The starting design was a nanobody (VHH) directed at a bacterial J domain-containing protein, possibly a single domain of it. All structures and binding effects were predicted from computer-generated interfaces, and none was measured.

Target sequence: MKMNRYQEITAARKLLEIPETATMASIKSSYKRLLTKWHPDKCGEDREKCNEMTRKIVSAYQTILEYCRQYQYSFSEEAVKRHLSPEQWWLEHFGDDPLWGNDMKRK

Starting nanobody sequence: QVQLVESGGGSVQPGESLRLSCQASGRNFILPNLAWYRQAPGKQRELVARINALDIPIYGDSAWGRFTISRDNTRNTVYLQMTSLNVEDTAVYYCNGRATSWDDLDTFYDYWGRGTQVTVSS

This is the structural model for those sequences.
Amino acid sequence: MKMNRYQEITAARKLLEIPETATMASIKSSYKRLLTKWHPDKCGEDREKCNEMTRKIVSAYQTILEYCRQYQYSFSEEAVKRHLSPEQWWLEHFGDDPLWGNDMKRK
Amino acid sequence: QVQLVESGGGSVQPGESLRLSCQASGRNFILPNLAWYRQAPGKQRELVARINALDIPIYGDSAWGRFTISRDNTRNTVYLQMTSLNVEDTAVYYCNGRATSWDDLDTFYDYWGRGTQVTVSS
Repeated sequence: MKMNRYQEITAARKLLEIPETATMASIKSSYKRLLTKWHPDKCGEDREKCNEMTRKIVSAYQTILEYCRQYQYSFSEEAVKRHLSPEQWWLEHFGDDPLWGNDMKRK
Repeated sequence: QVQLVESGGGSVQPGESLRLSCQASGRNFILPNLAWYRQAPGKQRELVARINALDIPIYGDSAWGRFTISRDNTRNTVYLQMTSLNVEDTAVYYCNGRATSWDDLDTFYDYWGRGTQVTVSS
């Protein structure tokens, strides 16, 4: 049952037009945009093709959500710091450097 | 809201076949994946088969090689063809689907039918 799970997730990601790294917000945004595009009442294709696409889009989204739900998040200091803003990142790594930052964060 | 209604259950002898059907109905829903589960008395509900939007099935261990899941999207119906039935297949069979609505695309709800009894006895 687990043959090539990478291919399953990658197919879902590509169908949703999501890059290899993405936030949940961008994933939801792409999902809603695509469902609006393929809505059976609005799309330029025949109704059955639009229905097929909406089912595929929803199935792909569920695949991505399942991957995300089962993901083991790290709450270590190092992992959390990787999500700092560019300014916060600079302060954490260069704040003690006289050339690039202030001395408030030495050590 | 989605309603799932199973039919096709009954009593059969070991070695016989049955075909279960589940009709989905409702307004403004998208139902990409459909599944059959079963529950025998005193046991936990277990997956029998699932079928995704590409008509690719996944079977539970108890069903592999004997059961076939299929769907007809024009009729919003999912089927379970069961062959080579034995007494261990006696259970209530439930149709399941996880759906979203055009009115609330952020939320998925699981829908379950009331179940249909399958009894295999000599």

Residues are numbered sequentially along each chain, not by an antibody scheme, and mutations always refer to the binder.

The nanobody sat against a largely helical surface. In CDR1, I30 and P32 met target V58, while N33 hydrogen-bonded to target S59 and Q62. CDR2 lay against target R55 and K56. CDR3 stretched from target L35, H39 and P40 to Y61 and L65, and its D106 formed a salt bridge with target K32. Each variant was compared with its parent, the best design up to that point.

## F108L

F108L was predicted to bind about as well as the parent. The CDR3 phenylalanine had covered target V58, Y61, Q62 and L65, whereas leucine reached only Q62. New contacts elsewhere, including binder I58 with target N4, may have compensated. The parent was retained.

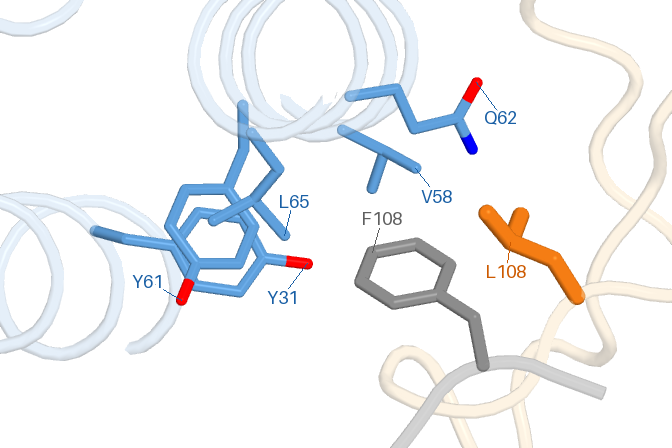
F108L near target V58, Y61, Q62 and L65, with the old side chain gray, the new one orange and target residues blue. Dashes in these pictures mark polar contacts in a single prediction; a bond that most other predictions lack is treated as absent in the text.

## P32M

The P32M variant was dropped, with far worse predicted binding. The CDR1 proline had rested against target V58 and S59, but the methionine variant could not be placed reliably. The longer side chain may not have fitted against the helix.

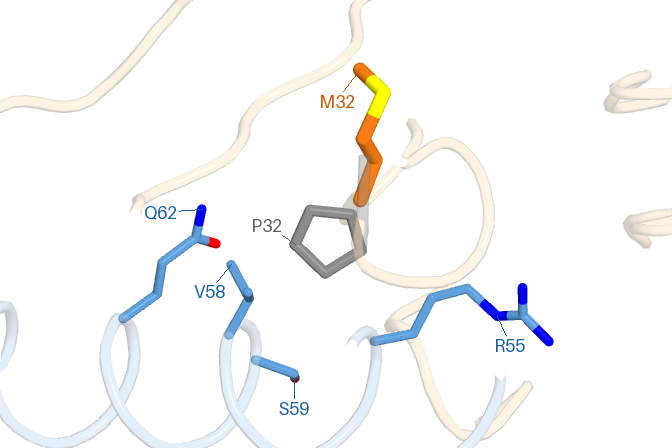
P32M laid onto the parent's pose near target V58, S59 and Q62.

## Y59L

With Y59L, modelled binding was about the same, and the parent stood. Neither residue at this CDR2 position made steady contact with the target, consistent with a peripheral role.

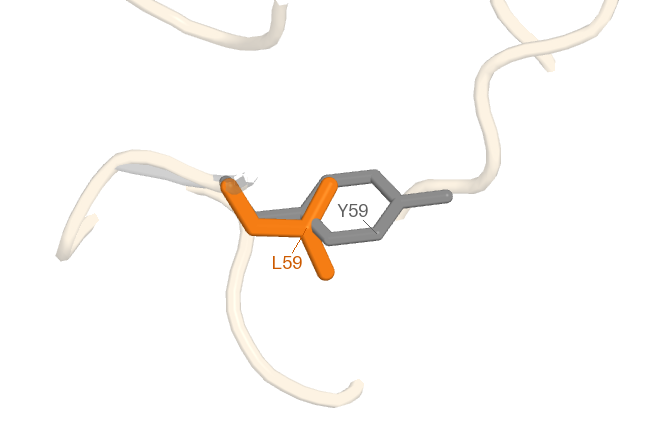
Y59L, with the parent laid onto the new pose and no target residue close enough to draw.

## P32A

P32A was predicted to bind more tightly and became the parent. Alanine stayed against target S59, exchanged V58 for Q62 and formed a backbone hydrogen bond to S59. Binder R98 also gained a salt bridge with target E66. Alanine is small and, unlike proline, has a backbone NH, which may have helped CDR1 settle against the helix.

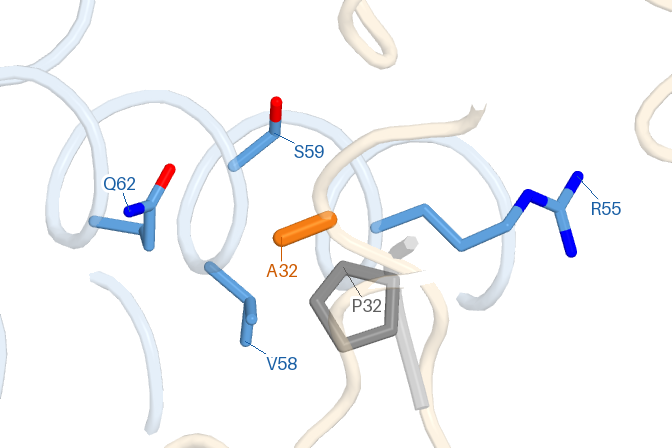
P32A near target V58, S59 and Q62.

## R98N

The R98N variant brought no predicted gain or loss and was set aside. Asparagine kept this CDR3 position against target Q62 but lost the salt bridge to E66. That charge pair apparently contributed little, as is common for exposed salt bridges.

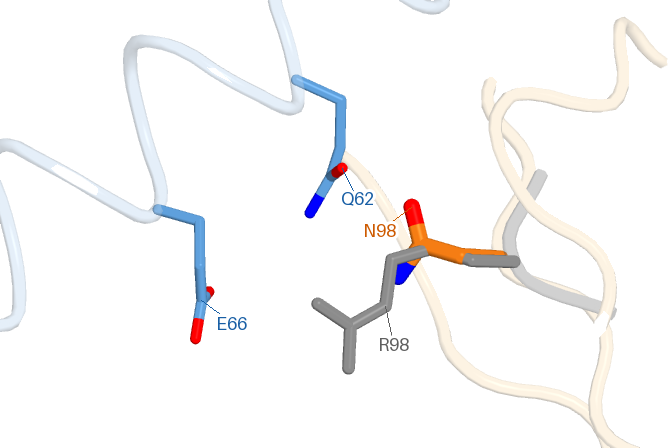
R98N near target Q62 and E66.

## I30T and D106F

With I30T and D106F together, predicted binding weakened, and both were discarded. In CDR1, threonine kept target V58 but lost R55. In CDR3, phenylalanine lay against target Y31 and Y61, which aspartate had only grazed. The added aromatic contact did not yield a net gain, and neither mutation could be blamed individually.

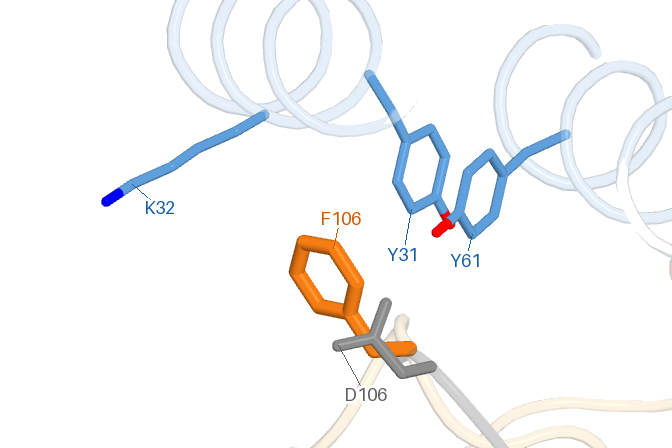
D106F near target Y31, K32 and Y61.

## T100L

T100L was predicted to bind more loosely and was rejected. Both CDR3 side chains touched target V58, but binder A32 lost its hydrogen bond to target S59 and its contact with Q62. The salt bridge from binder R98 also disappeared. The bulkier leucine may have displaced neighboring parts of the interface.

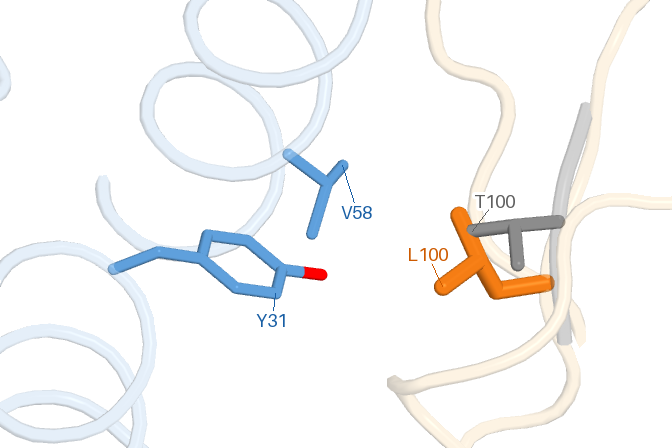
T100L near target Y31 and V58.

## W102D

The W102D variant left predicted binding about unchanged and was not kept. The CDR3 tryptophan had lain against target H39, P40 and T54, while aspartate made no steady contact. The contacts did not explain why losing so large a side chain cost so little.

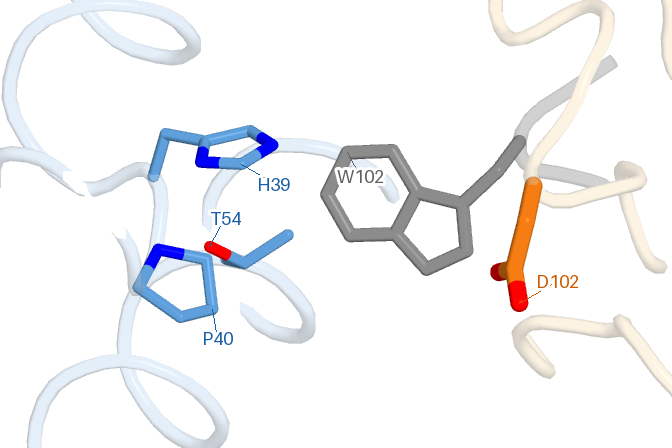
W102D near target H39, P40 and T54.

## A53P

With A53P, predicted binding was far worse, and the variant was dropped. The CDR2 alanine had touched target R55 and hydrogen-bonded through its backbone to S59, but no reliable binding arrangement emerged with proline. Proline lacks a backbone NH and restricts loop shape, either of which could have disrupted this contact.

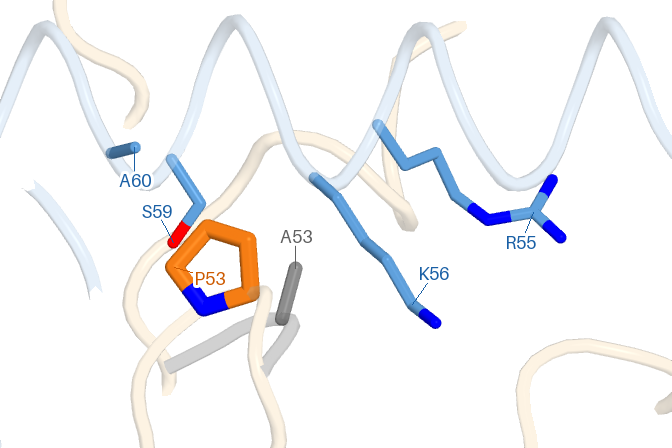
A53P laid onto the parent's pose near target R55, K56 and S59.

## L54Y and Y59F

L54Y and Y59F, both in CDR2, together tightened predicted binding and were carried forward. Leucine had touched target A11, L15 and K56, whereas tyrosine spanned L15, K56, S59 and A60. Binder position 59 only brushed target M1 before and after. Elsewhere, binder D106 gained a hydrogen bond to target Y61, and binder R98 lost its salt bridge. The contacts suggested a better fit of the ring between helices, although the mutations were not separated.

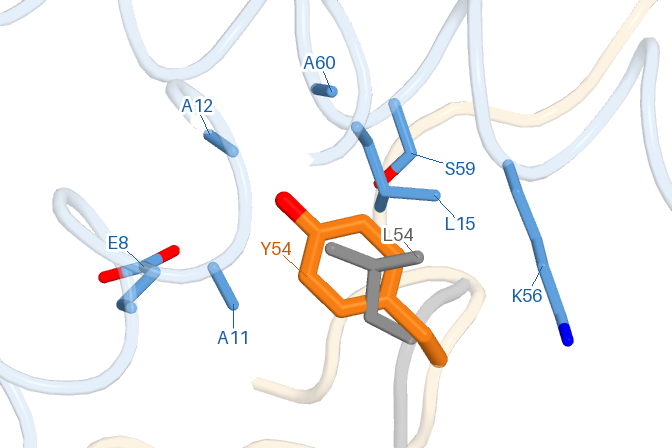
L54Y near target A11, L15, K56, S59 and A60.

## L105Y

The L105Y variant was computed to match the parent, which was retained. Tyrosine preserved this CDR3 position's backbone hydrogen bond to target Y31 and its contacts with Y31 and L35, and also reached K32. The site seemed to accommodate a ring without rewarding it.

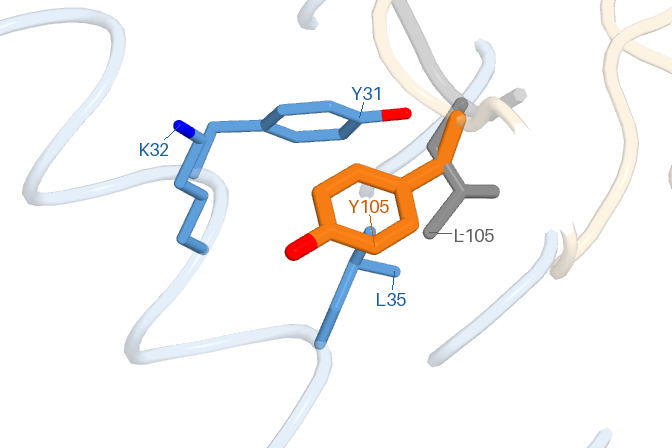
L105Y near target Y31, K32 and L35.

## I56R

With I56R, modelled binding weakened, and the mutation was rejected. The CDR2 isoleucine had skimmed target A11, and arginine merely skimmed M3. Despite some new contacts elsewhere, binder R50 lost its salt bridge to target E8, and binder A32 lost its hydrogen bond to target S59 and contact with Q62. An added positive charge without a partner may have shifted the loops.

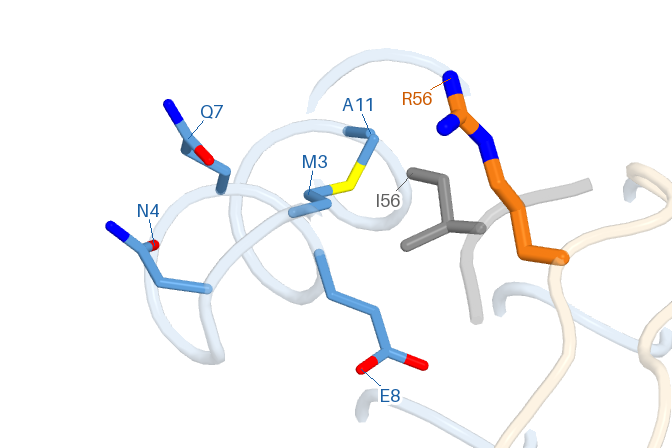
I56R near target M3, E8 and A11.

## I56Y

I56Y was indistinguishable from the parent in predicted binding and was not adopted. Tyrosine lay against target Q7 and E8, but binder R98 moved near the like-charged target R69. Tolerance of this large, neutral residue suggested that bulk alone had not been arginine's problem.

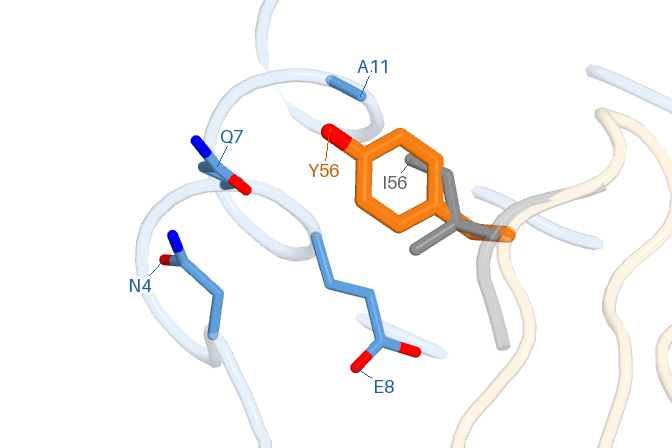
I56Y near target Q7, E8 and A11.

## N52T

The N52T variant improved predicted binding and became the parent. The CDR2 asparagine had scarcely reached target S59, whereas threonine rested against E8. Binder N33 gained hydrogen bonds to target S59 and T63, and binder Y54 gained one to the backbone of target E8, although binder A32 lost its bond to S59. The compact, branched threonine may have helped position its neighbors.

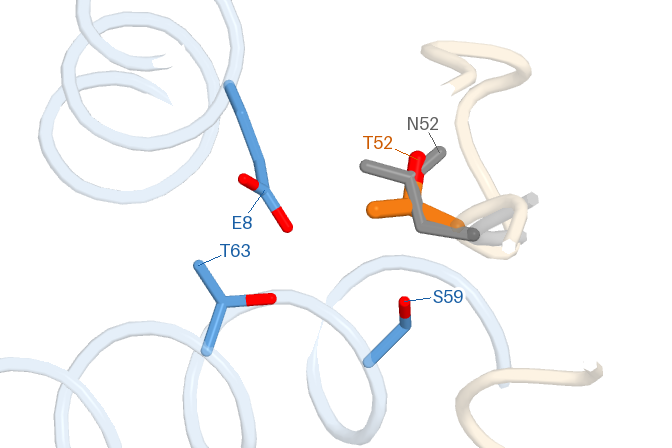
N52T near target E8, S59 and T63.

## A32M and W102F

With A32M and W102F, predicted binding fell sharply, and both were discarded. Alanine had met target V58, S59 and Q62, and tryptophan had covered L35, H39, P40 and T54. The variant had no dependable placement. The earlier P32M and W102D results cast suspicion on methionine, though this pair could not establish that.

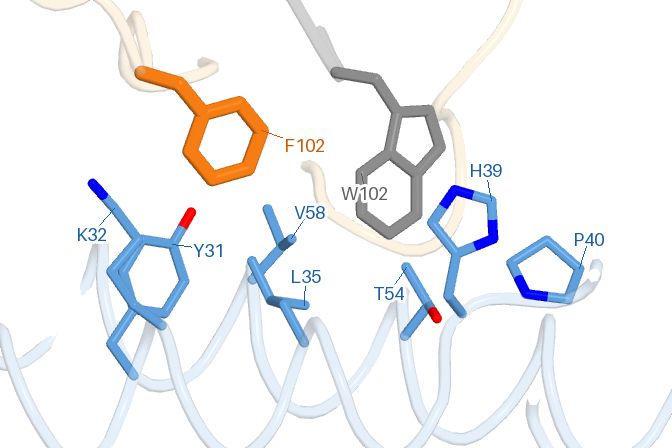
W102F laid onto the parent's pose near target L35, H39, P40 and T54.

## N33F and P57T

N33F with P57T was predicted to bind far more loosely and was rejected. Phenylalanine still touched target Q62 but could not make asparagine's hydrogen bonds to S59, Q62 and T63. Binder A32 also lost side-chain contact with target V58 and S59. In CDR2, threonine made a backbone hydrogen bond to target N4, which proline had only approached. The lost polar network was a plausible cause, but was not tested alone.

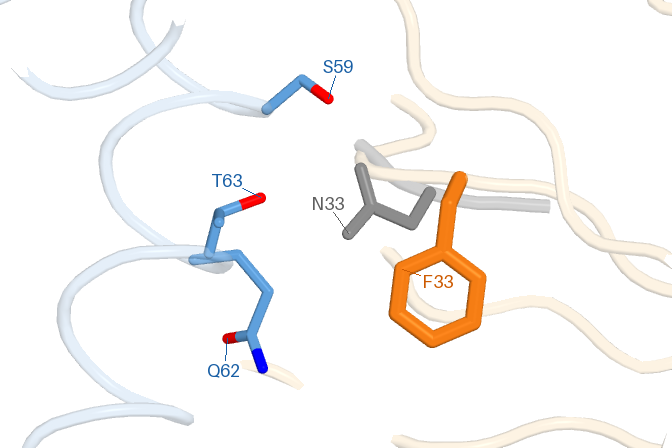
N33F near target S59, Q62 and T63.

## Y54L and F59Y

The Y54L and F59Y variant, which reversed the earlier pair, had far worse predicted binding and was dropped. Leucine kept target A11, L15 and K56 but lost A12, S59, A60 and the hydrogen bond to the E8 backbone. Binder N33 also lost its bond to target T63. Binder position 59 remained marginal, again pointing to position 54 without isolating it.

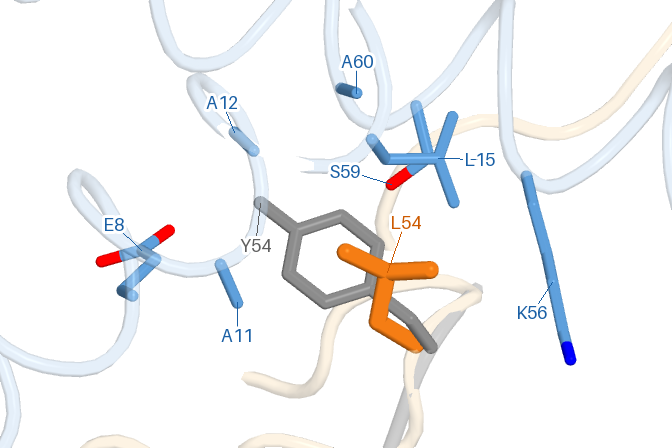
Y54L near target E8, A12, L15, K56, S59 and A60.

## A32M

With A32M alone, predicted binding was far worse, and alanine was retained. Its fit against target V58, S59 and Q62 gave way to a complex that could not be modelled reliably. Methionine was therefore sufficient for a large loss without W102F, probably through crowding.

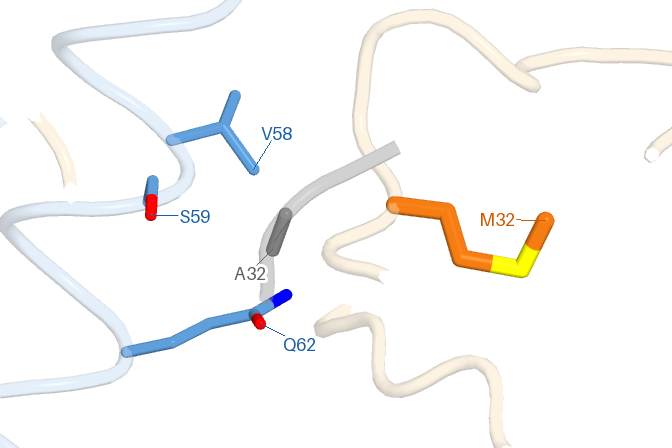
A32M near target V58, S59 and Q62.

## Final design and target preferences

The best design carried P32A, N52T, L54Y and Y59F. It had a confidently modelled interface and was predicted to bind far better than the start.

Final sequence: QVQLVESGGGSVQPGESLRLSCQASGRNFILANLAWYRQAPGKQRELVARITAYDIPIFGDSAWGRFTISRDNTRNTVYLQMTSLNVEDTAVYYCNGRATSWDDLDTFYDYWGRGTQVTVSS

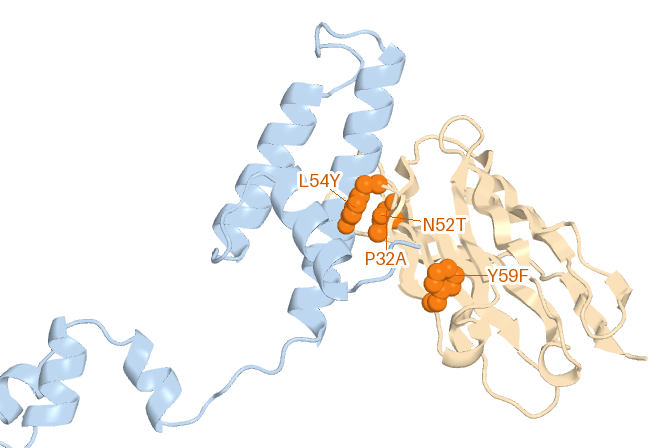
The final complex, with the target pale blue, the binder pale orange and side chains that differ from the start as orange spheres.

The predictions favored close contact of CDR1 and CDR2 with the target helix carrying V58, S59, Q62 and T63, and with the neighboring E8 to L15 surface. They favored a small alanine at binder position 32 and a compact threonine at 52. Paired mutations also supported a hydrogen-bonding asparagine at 33 and a tyrosine at 54, whose ring spanned the helices while its polar character suited the target E8 backbone. Binder positions 98, 102, 105 and 108 each tolerated a substitution without predicted benefit.

The predictions disfavored methionine at binder position 32, proline at 53, arginine at 56 and leucine at 100, as well as I30T with D106F and N33F with P57T. Overall, they favored small residues and satisfied hydrogen bonds near target S59 and Q62 over added bulk there.